# Substitutions in a minibinder against a Butyrivibrio HPr protein

The target is an HPr family phosphocarrier protein from Butyrivibrio.

Target sequence: MKQVSVLLDSVEKIRSFVDIIEKSEADADLSQGSRHVDAKSLFGALSIVSNSPARLRIYGDEDATNALIKEIEQFMVV

Starting binder, the first template: SMYAEVSGDLDFPRDHIKELLADGKITQGEFDEYMDRLAELRGELTSEAAAQAVYDKLEAFYVAVVELVFAR

All structures and binding outcomes here are computed predictions, and none has been measured.

## 1. Positions 19 and 59

This variant has glutamine in place of Glu19 and leucine in place of Glu59. The glutamates form salt bridges with target Arg35 and Arg15, respectively, and Glu59 also touches target Leu42 and Phe43.

The pair is predicted to be tolerated, with no gain, so the template stays. Both bridges disappear while Leu59 keeps the hydrophobic contacts, suggesting that the charge pairs contribute little.

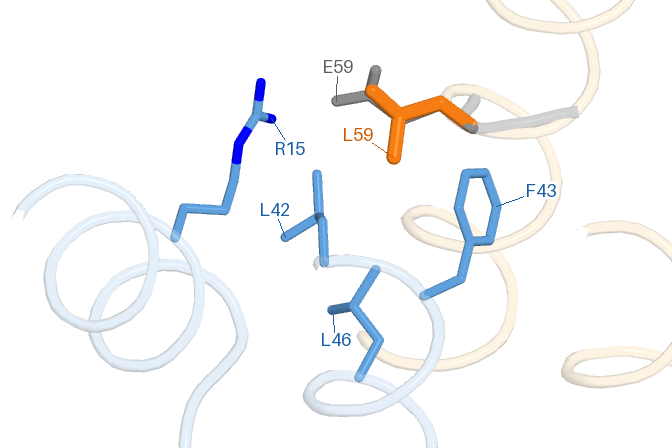
Leucine (orange) in place of Glu59 (gray), with target Arg15, Leu42 and Phe43 (blue). Dashes in these pictures mark polar contacts in a single prediction; the description keeps to bonds found in a majority of the models.

## 2. Positions 62 and 66

Isoleucine goes in place of Tyr62, which rests against target Phe43 and Leu46, and leucine in place of Val66, which meets target Val49.

Predicted affinity is much lower, and both are discarded. The binder cannot be placed reliably, so contacts offer no explanation.

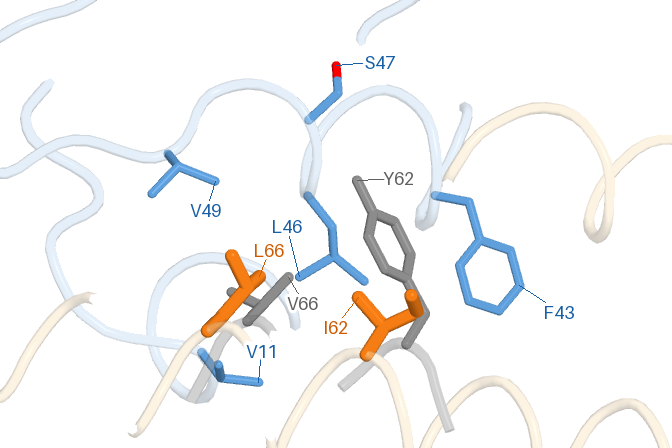
Isoleucine in place of Tyr62 and leucine in place of Val66, with target Phe43, Leu46 and Val49.

## 3. Positions 55 and 66

Leucine in place of Val66, beside target Val49, now comes with glutamate in place of Tyr55, which touches target Phe43.

Computed binding is about level, and neither is kept. Glu55 still meets Phe43 and Leu66 adds target Leu46, while binder Glu59 and Glu67 lose target Leu42 and Val11, respectively. Leu66 seems acceptable, which points to Ile62 as the likelier problem in variant 2.

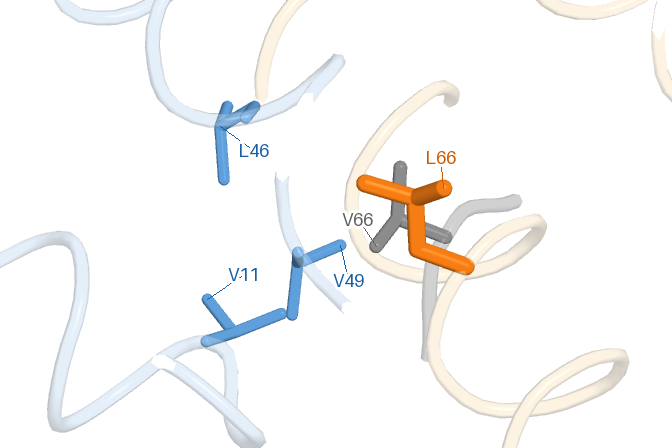
Leucine in place of Val66, with target Val11, Leu46 and Val49.

## 4. Position 70

Methionine goes in place of Phe70, whose ring lies against the target's loop residues Asp9, Val49, Ser50 and Asn51.

Predicted affinity hardly moves, and Phe70 stays. Methionine reaches only target Asp9 and Val49, so the ring's wider coverage appears dispensable.

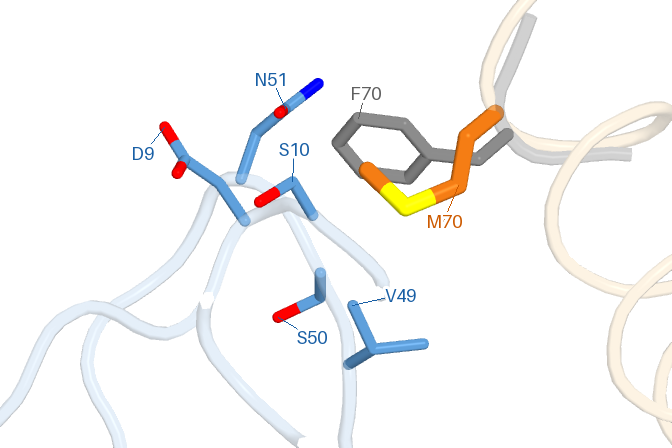
Methionine in place of Phe70, with target Asp9, Val49, Ser50 and Asn51.

## 5. Position 9

Here leucine stands in place of the binder's own Asp9, a helix 1 residue touching target Phe43.

The modelled interface improves, and this becomes the template. Leu9 contacts the same ring, and binder Pro13 now joins it. A hydrophobic side chain probably suits this aromatic surface better than a carboxylate, which is costly to strip of water.

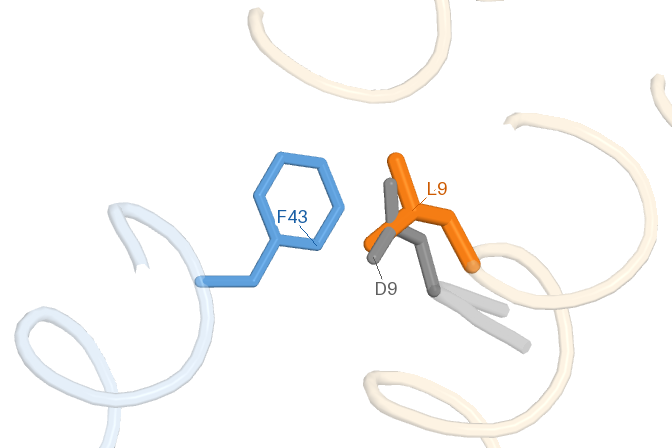
Leucine in place of binder Asp9, with target Phe43.

## 6. Position 9

Next comes valine in place of Leu9, again at target Phe43.

Computed binding goes down, so leucine remains. Val9 still touches the ring, but binder Phe12 loses target Ser47, and binder Val63 and Val66 lose target Leu46. The shorter, beta-branched side chain may seat the helices less well.

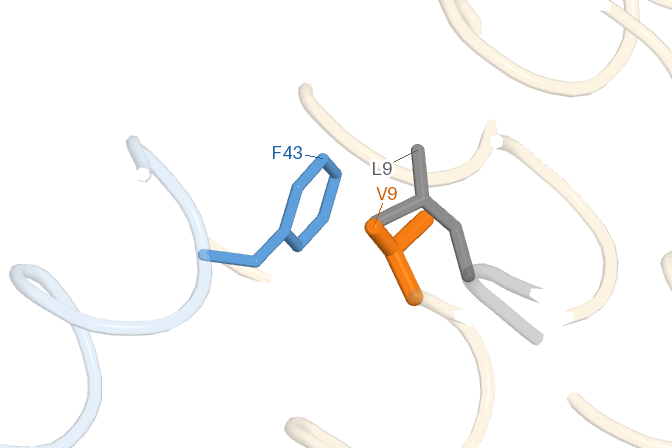
Valine in place of Leu9, with target Phe43.

## 7. Position 59

Tryptophan goes in place of Glu59, the helix 3 residue that pairs with target Arg15 and touches Leu42 and Phe43.

The variant scores below the template and is dropped. Trp59 touches the same residues plus target Leu46, but the salt bridge is gone and binder Val63 loses Leu46. The bulky ring may be displacing its neighbor.

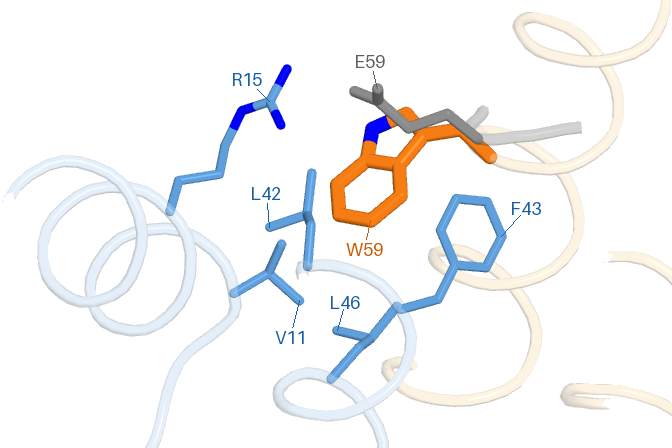
Tryptophan in place of Glu59, with target Arg15, Leu42, Phe43 and Leu46.

## 8. Position 59

Leucine in place of Glu59, the partner of target Arg15, now appears alone.

It is predicted to be tolerated, leaving the template unchanged. Leu59 keeps target Leu42 and Phe43, although binder Val66 loses target Leu46. Since the bridge seems expendable, tryptophan's problem is more likely its size.

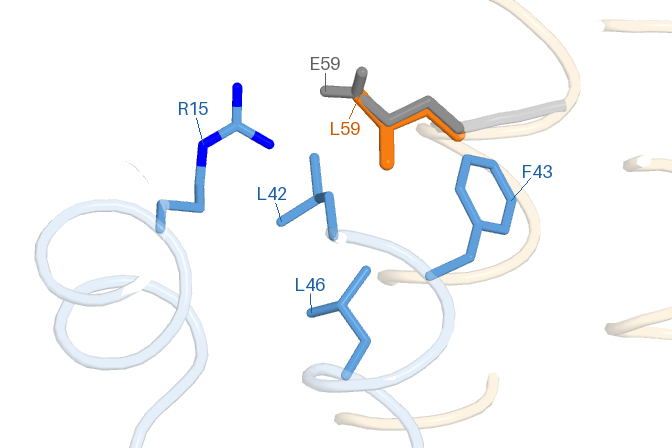
Leucine in place of Glu59, with target Arg15, Leu42 and Phe43.

## 9. Position 62

This variant has histidine in place of Tyr62, which lies against target Phe43 and Leu46.

Predicted affinity is lower, and tyrosine stays. His62 keeps Leu46, but both it and binder Pro13 lose Phe43. The smaller, more polar ring probably covers this hydrophobic patch poorly.

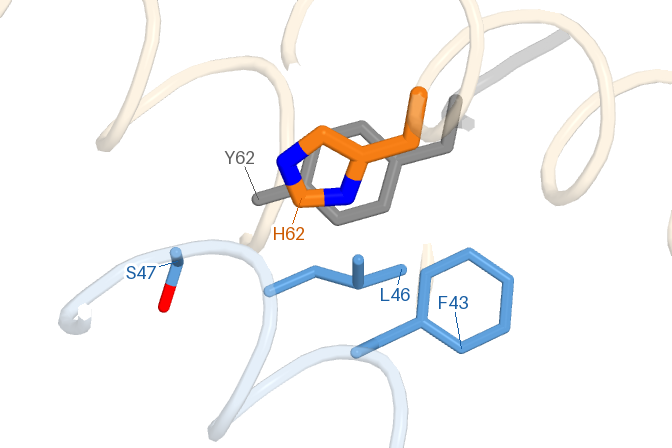
Histidine in place of Tyr62, with target Phe43, Leu46 and Ser47.

## 10. Position 62

Tryptophan in place of Tyr62 puts a larger ring at target Phe43 and Leu46.

The modelled interface deteriorates sharply, so the template holds. Trp62 keeps both partners and adds target Ser47, and binder Asp23 gains a salt bridge to target Arg35. However, binder Val63 loses target Val11 and Leu46, and binder Pro13 loses Phe43. The added bulk plausibly disturbs packing that matters more than the new contacts.

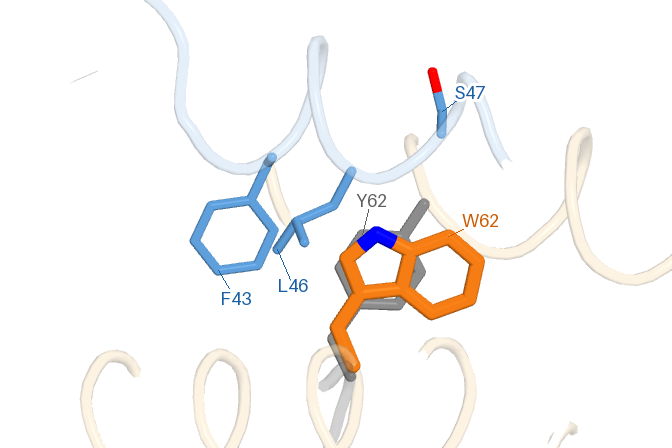
Tryptophan in place of Tyr62, with target Phe43, Leu46 and Ser47.

## 11. Position 70

Threonine goes in place of Phe70, which spans the target loops at Asp9 and Val49 to Asn51.

The substitution is predicted to be damaging and is left behind. Thr70 reaches only target Val49, and is probably too short and polar to cover the loops.

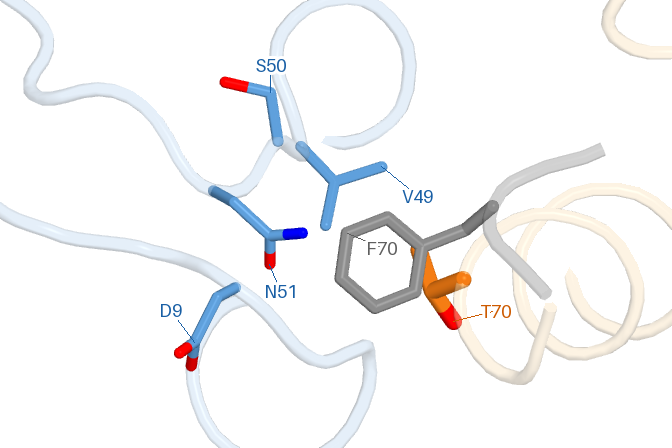
Threonine in place of Phe70, with target Asp9, Val49, Ser50 and Asn51.

## 12. Positions 59 and 63

Phenylalanine in place of Glu59 accompanies threonine in place of Val63. Glu59 contacts target Arg15, Leu42 and Phe43, while Val63 meets target Val11 and Leu46.

Computed binding goes down steeply, and neither is retained. Phe59 loses the salt bridge and adds Leu46, while Thr63 keeps valine's partners. Aromatic bulk at 59, a hydroxyl against hydrophobic residues at 63, or both could be responsible.

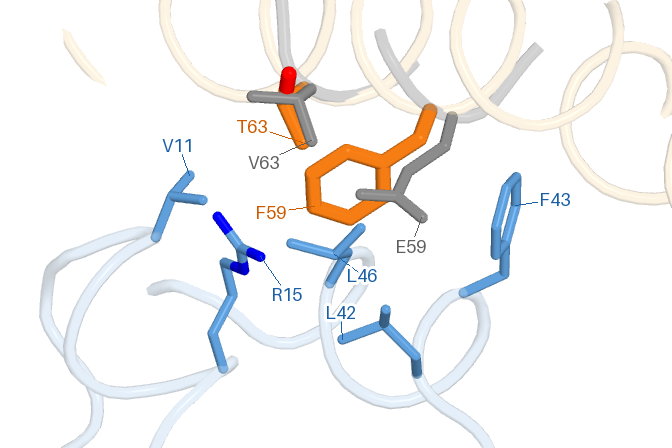
Phenylalanine in place of Glu59 and threonine in place of Val63, with target Val11, Arg15, Phe43 and Leu46.

## 13. Positions 13 and 70

Valine goes in place of Pro13, which touches target Phe43, and leucine in place of Phe70, which covers target Asp9 and Val49 to Asn51.

Predicted affinity is much higher, and both enter the template. Val13 keeps Phe43, while Leu70 touches only target Ser50. Binder His16 gains target Arg35 and binder Tyr62 gains target Ser47, though binder Val66 loses target Leu46. Removing proline may give helix 1 a more regular backbone, but neither substitution is tested alone, so neither can take the credit.

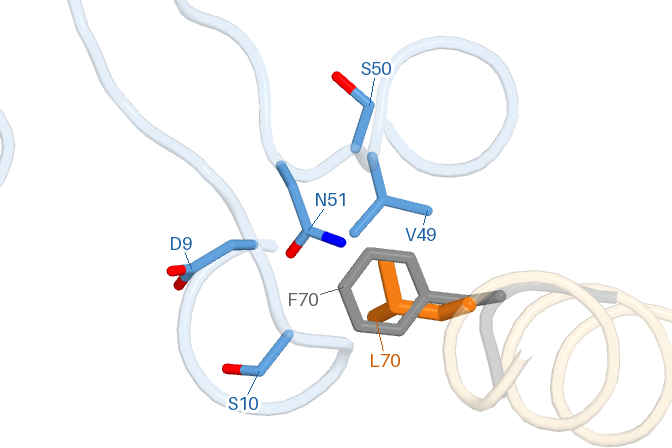
Leucine in place of Phe70, with target Asp9, Val49, Ser50 and Asn51.

## 14. Positions 62 and 70

This variant combines lysine in place of Tyr62, now touching target Phe43, Leu46 and Ser47, with tyrosine in place of Leu70, beside target Ser50.

It scores far below the template and is set aside. No dependable binding arrangement emerges. A charge on the hydrophobic patch is a reasonable suspect, although Tyr70 may contribute.

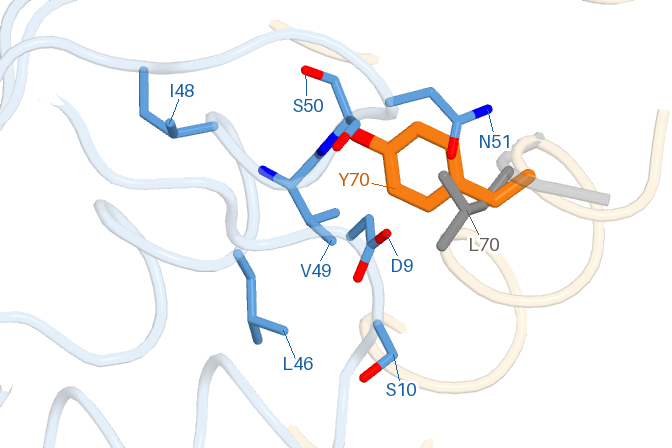
Tyrosine in place of Leu70, overlaid on the template's pose, with target Asp9, Val49 and Ser50.

## 15. Position 66

Tryptophan goes in place of Val66, which contacts target Val49.

The modelled interface deteriorates, and valine stays. Yet Trp66 touches target Asp9, Ser10, Val11, Ile14, Leu46 and Val49, and hydrogen bonds to the target backbone at Leu46 and Ile48. Binder His16 trades target Arg35 for a hydrogen bond to the backbone of target Ser47. These richer contacts do not explain the decline.

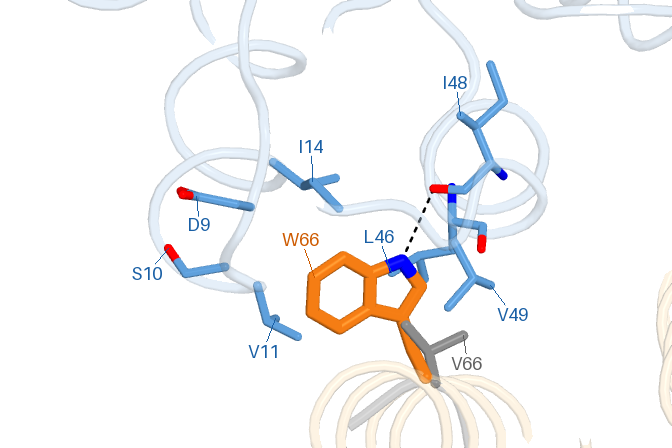
Tryptophan in place of Val66, with target Val11, Ile14, Leu46, Ile48 and Val49.

## 16. Position 70

Here alanine stands in place of Leu70, which rests on target Ser50.

Computed binding goes down, so leucine is retained. Ala70 makes no lasting contact with the target, presumably because a methyl group cannot reach the loops.

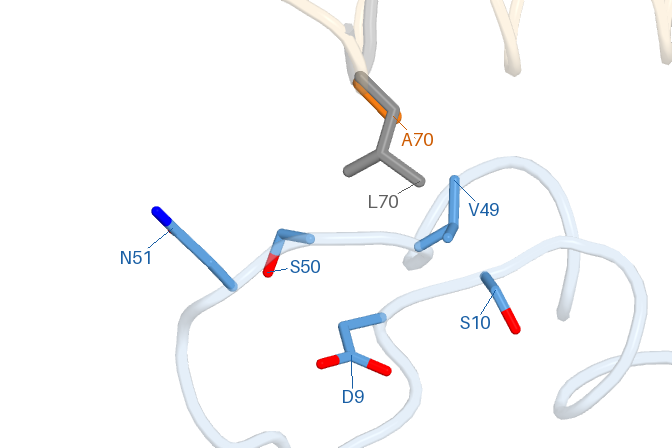
Alanine in place of Leu70, with target Val49, Ser50 and Asn51.

## 17. Positions 55 and 62

Phenylalanine in place of Tyr55 comes with arginine in place of Tyr62. Both tyrosines touch target Phe43, and Tyr62 also meets target Leu46 and Ser47.

The pair is predicted to be severely damaging and is not adopted. The binder's placement becomes uncertain. The resemblance to variant 14 suggests that positive charge at 62 is unsuitable, though it is not isolated here either.

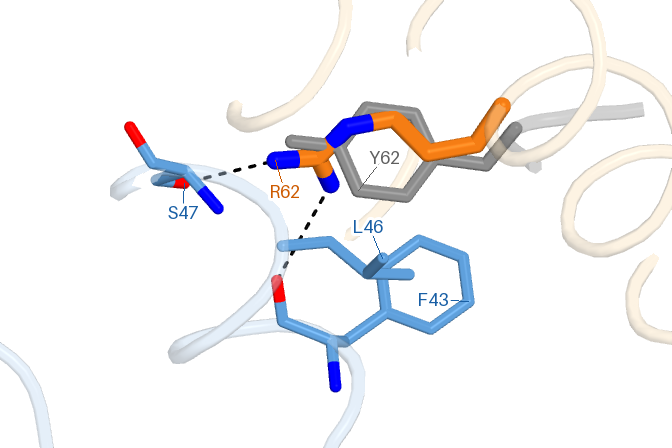
Arginine in place of Tyr62, with target Phe43, Leu46 and Ser47.

## The resulting design and what the target wants

Variant 13 is the best overall, with far higher predicted affinity than the starting binder. It carries leucine in place of Asp9, valine in place of Pro13 and leucine in place of Phe70.

Final sequence: SMYAEVSGLLDFVRDHIKELLADGKITQGEFDEYMDRLAELRGELTSEAAAQAVYDKLEAFYVAVVELVLAR

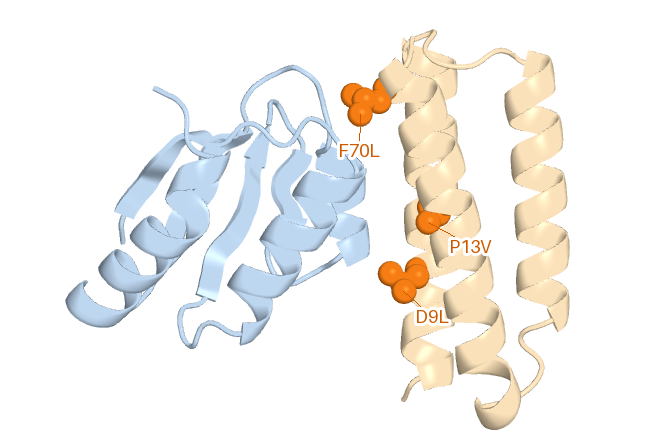
The final complex, with the target pale blue, the binder pale orange and side chains that differ from the start as orange spheres.

The predictions favor hydrophobic cover for target Phe43, supplied by binder Leu9, Phe12 and Val13 on helix 1 and Tyr55, Leu58 and Tyr62 on helix 3. Leucine is preferred to aspartate or valine at binder position 9. Tyr62 looks especially worth keeping, since every variant that replaces it scores below its template.

Farther along helix 3, the predictions favor keeping compact hydrophobic residues at 63 and 66, facing target Val11, Leu46 and Val49. Position 70 appears to need a nonpolar side chain long enough to reach the target loops, such as leucine, methionine or phenylalanine. The salt bridges from binder Glu19 and Glu59 seem optional.

The computed results argue against tryptophan at 59, 62 or 66 and short residues at 70, and less certainly against positive charge at 62 or a polar residue at 63. Side chains that fit alongside their neighbors are favored over those that simply touch more of the target.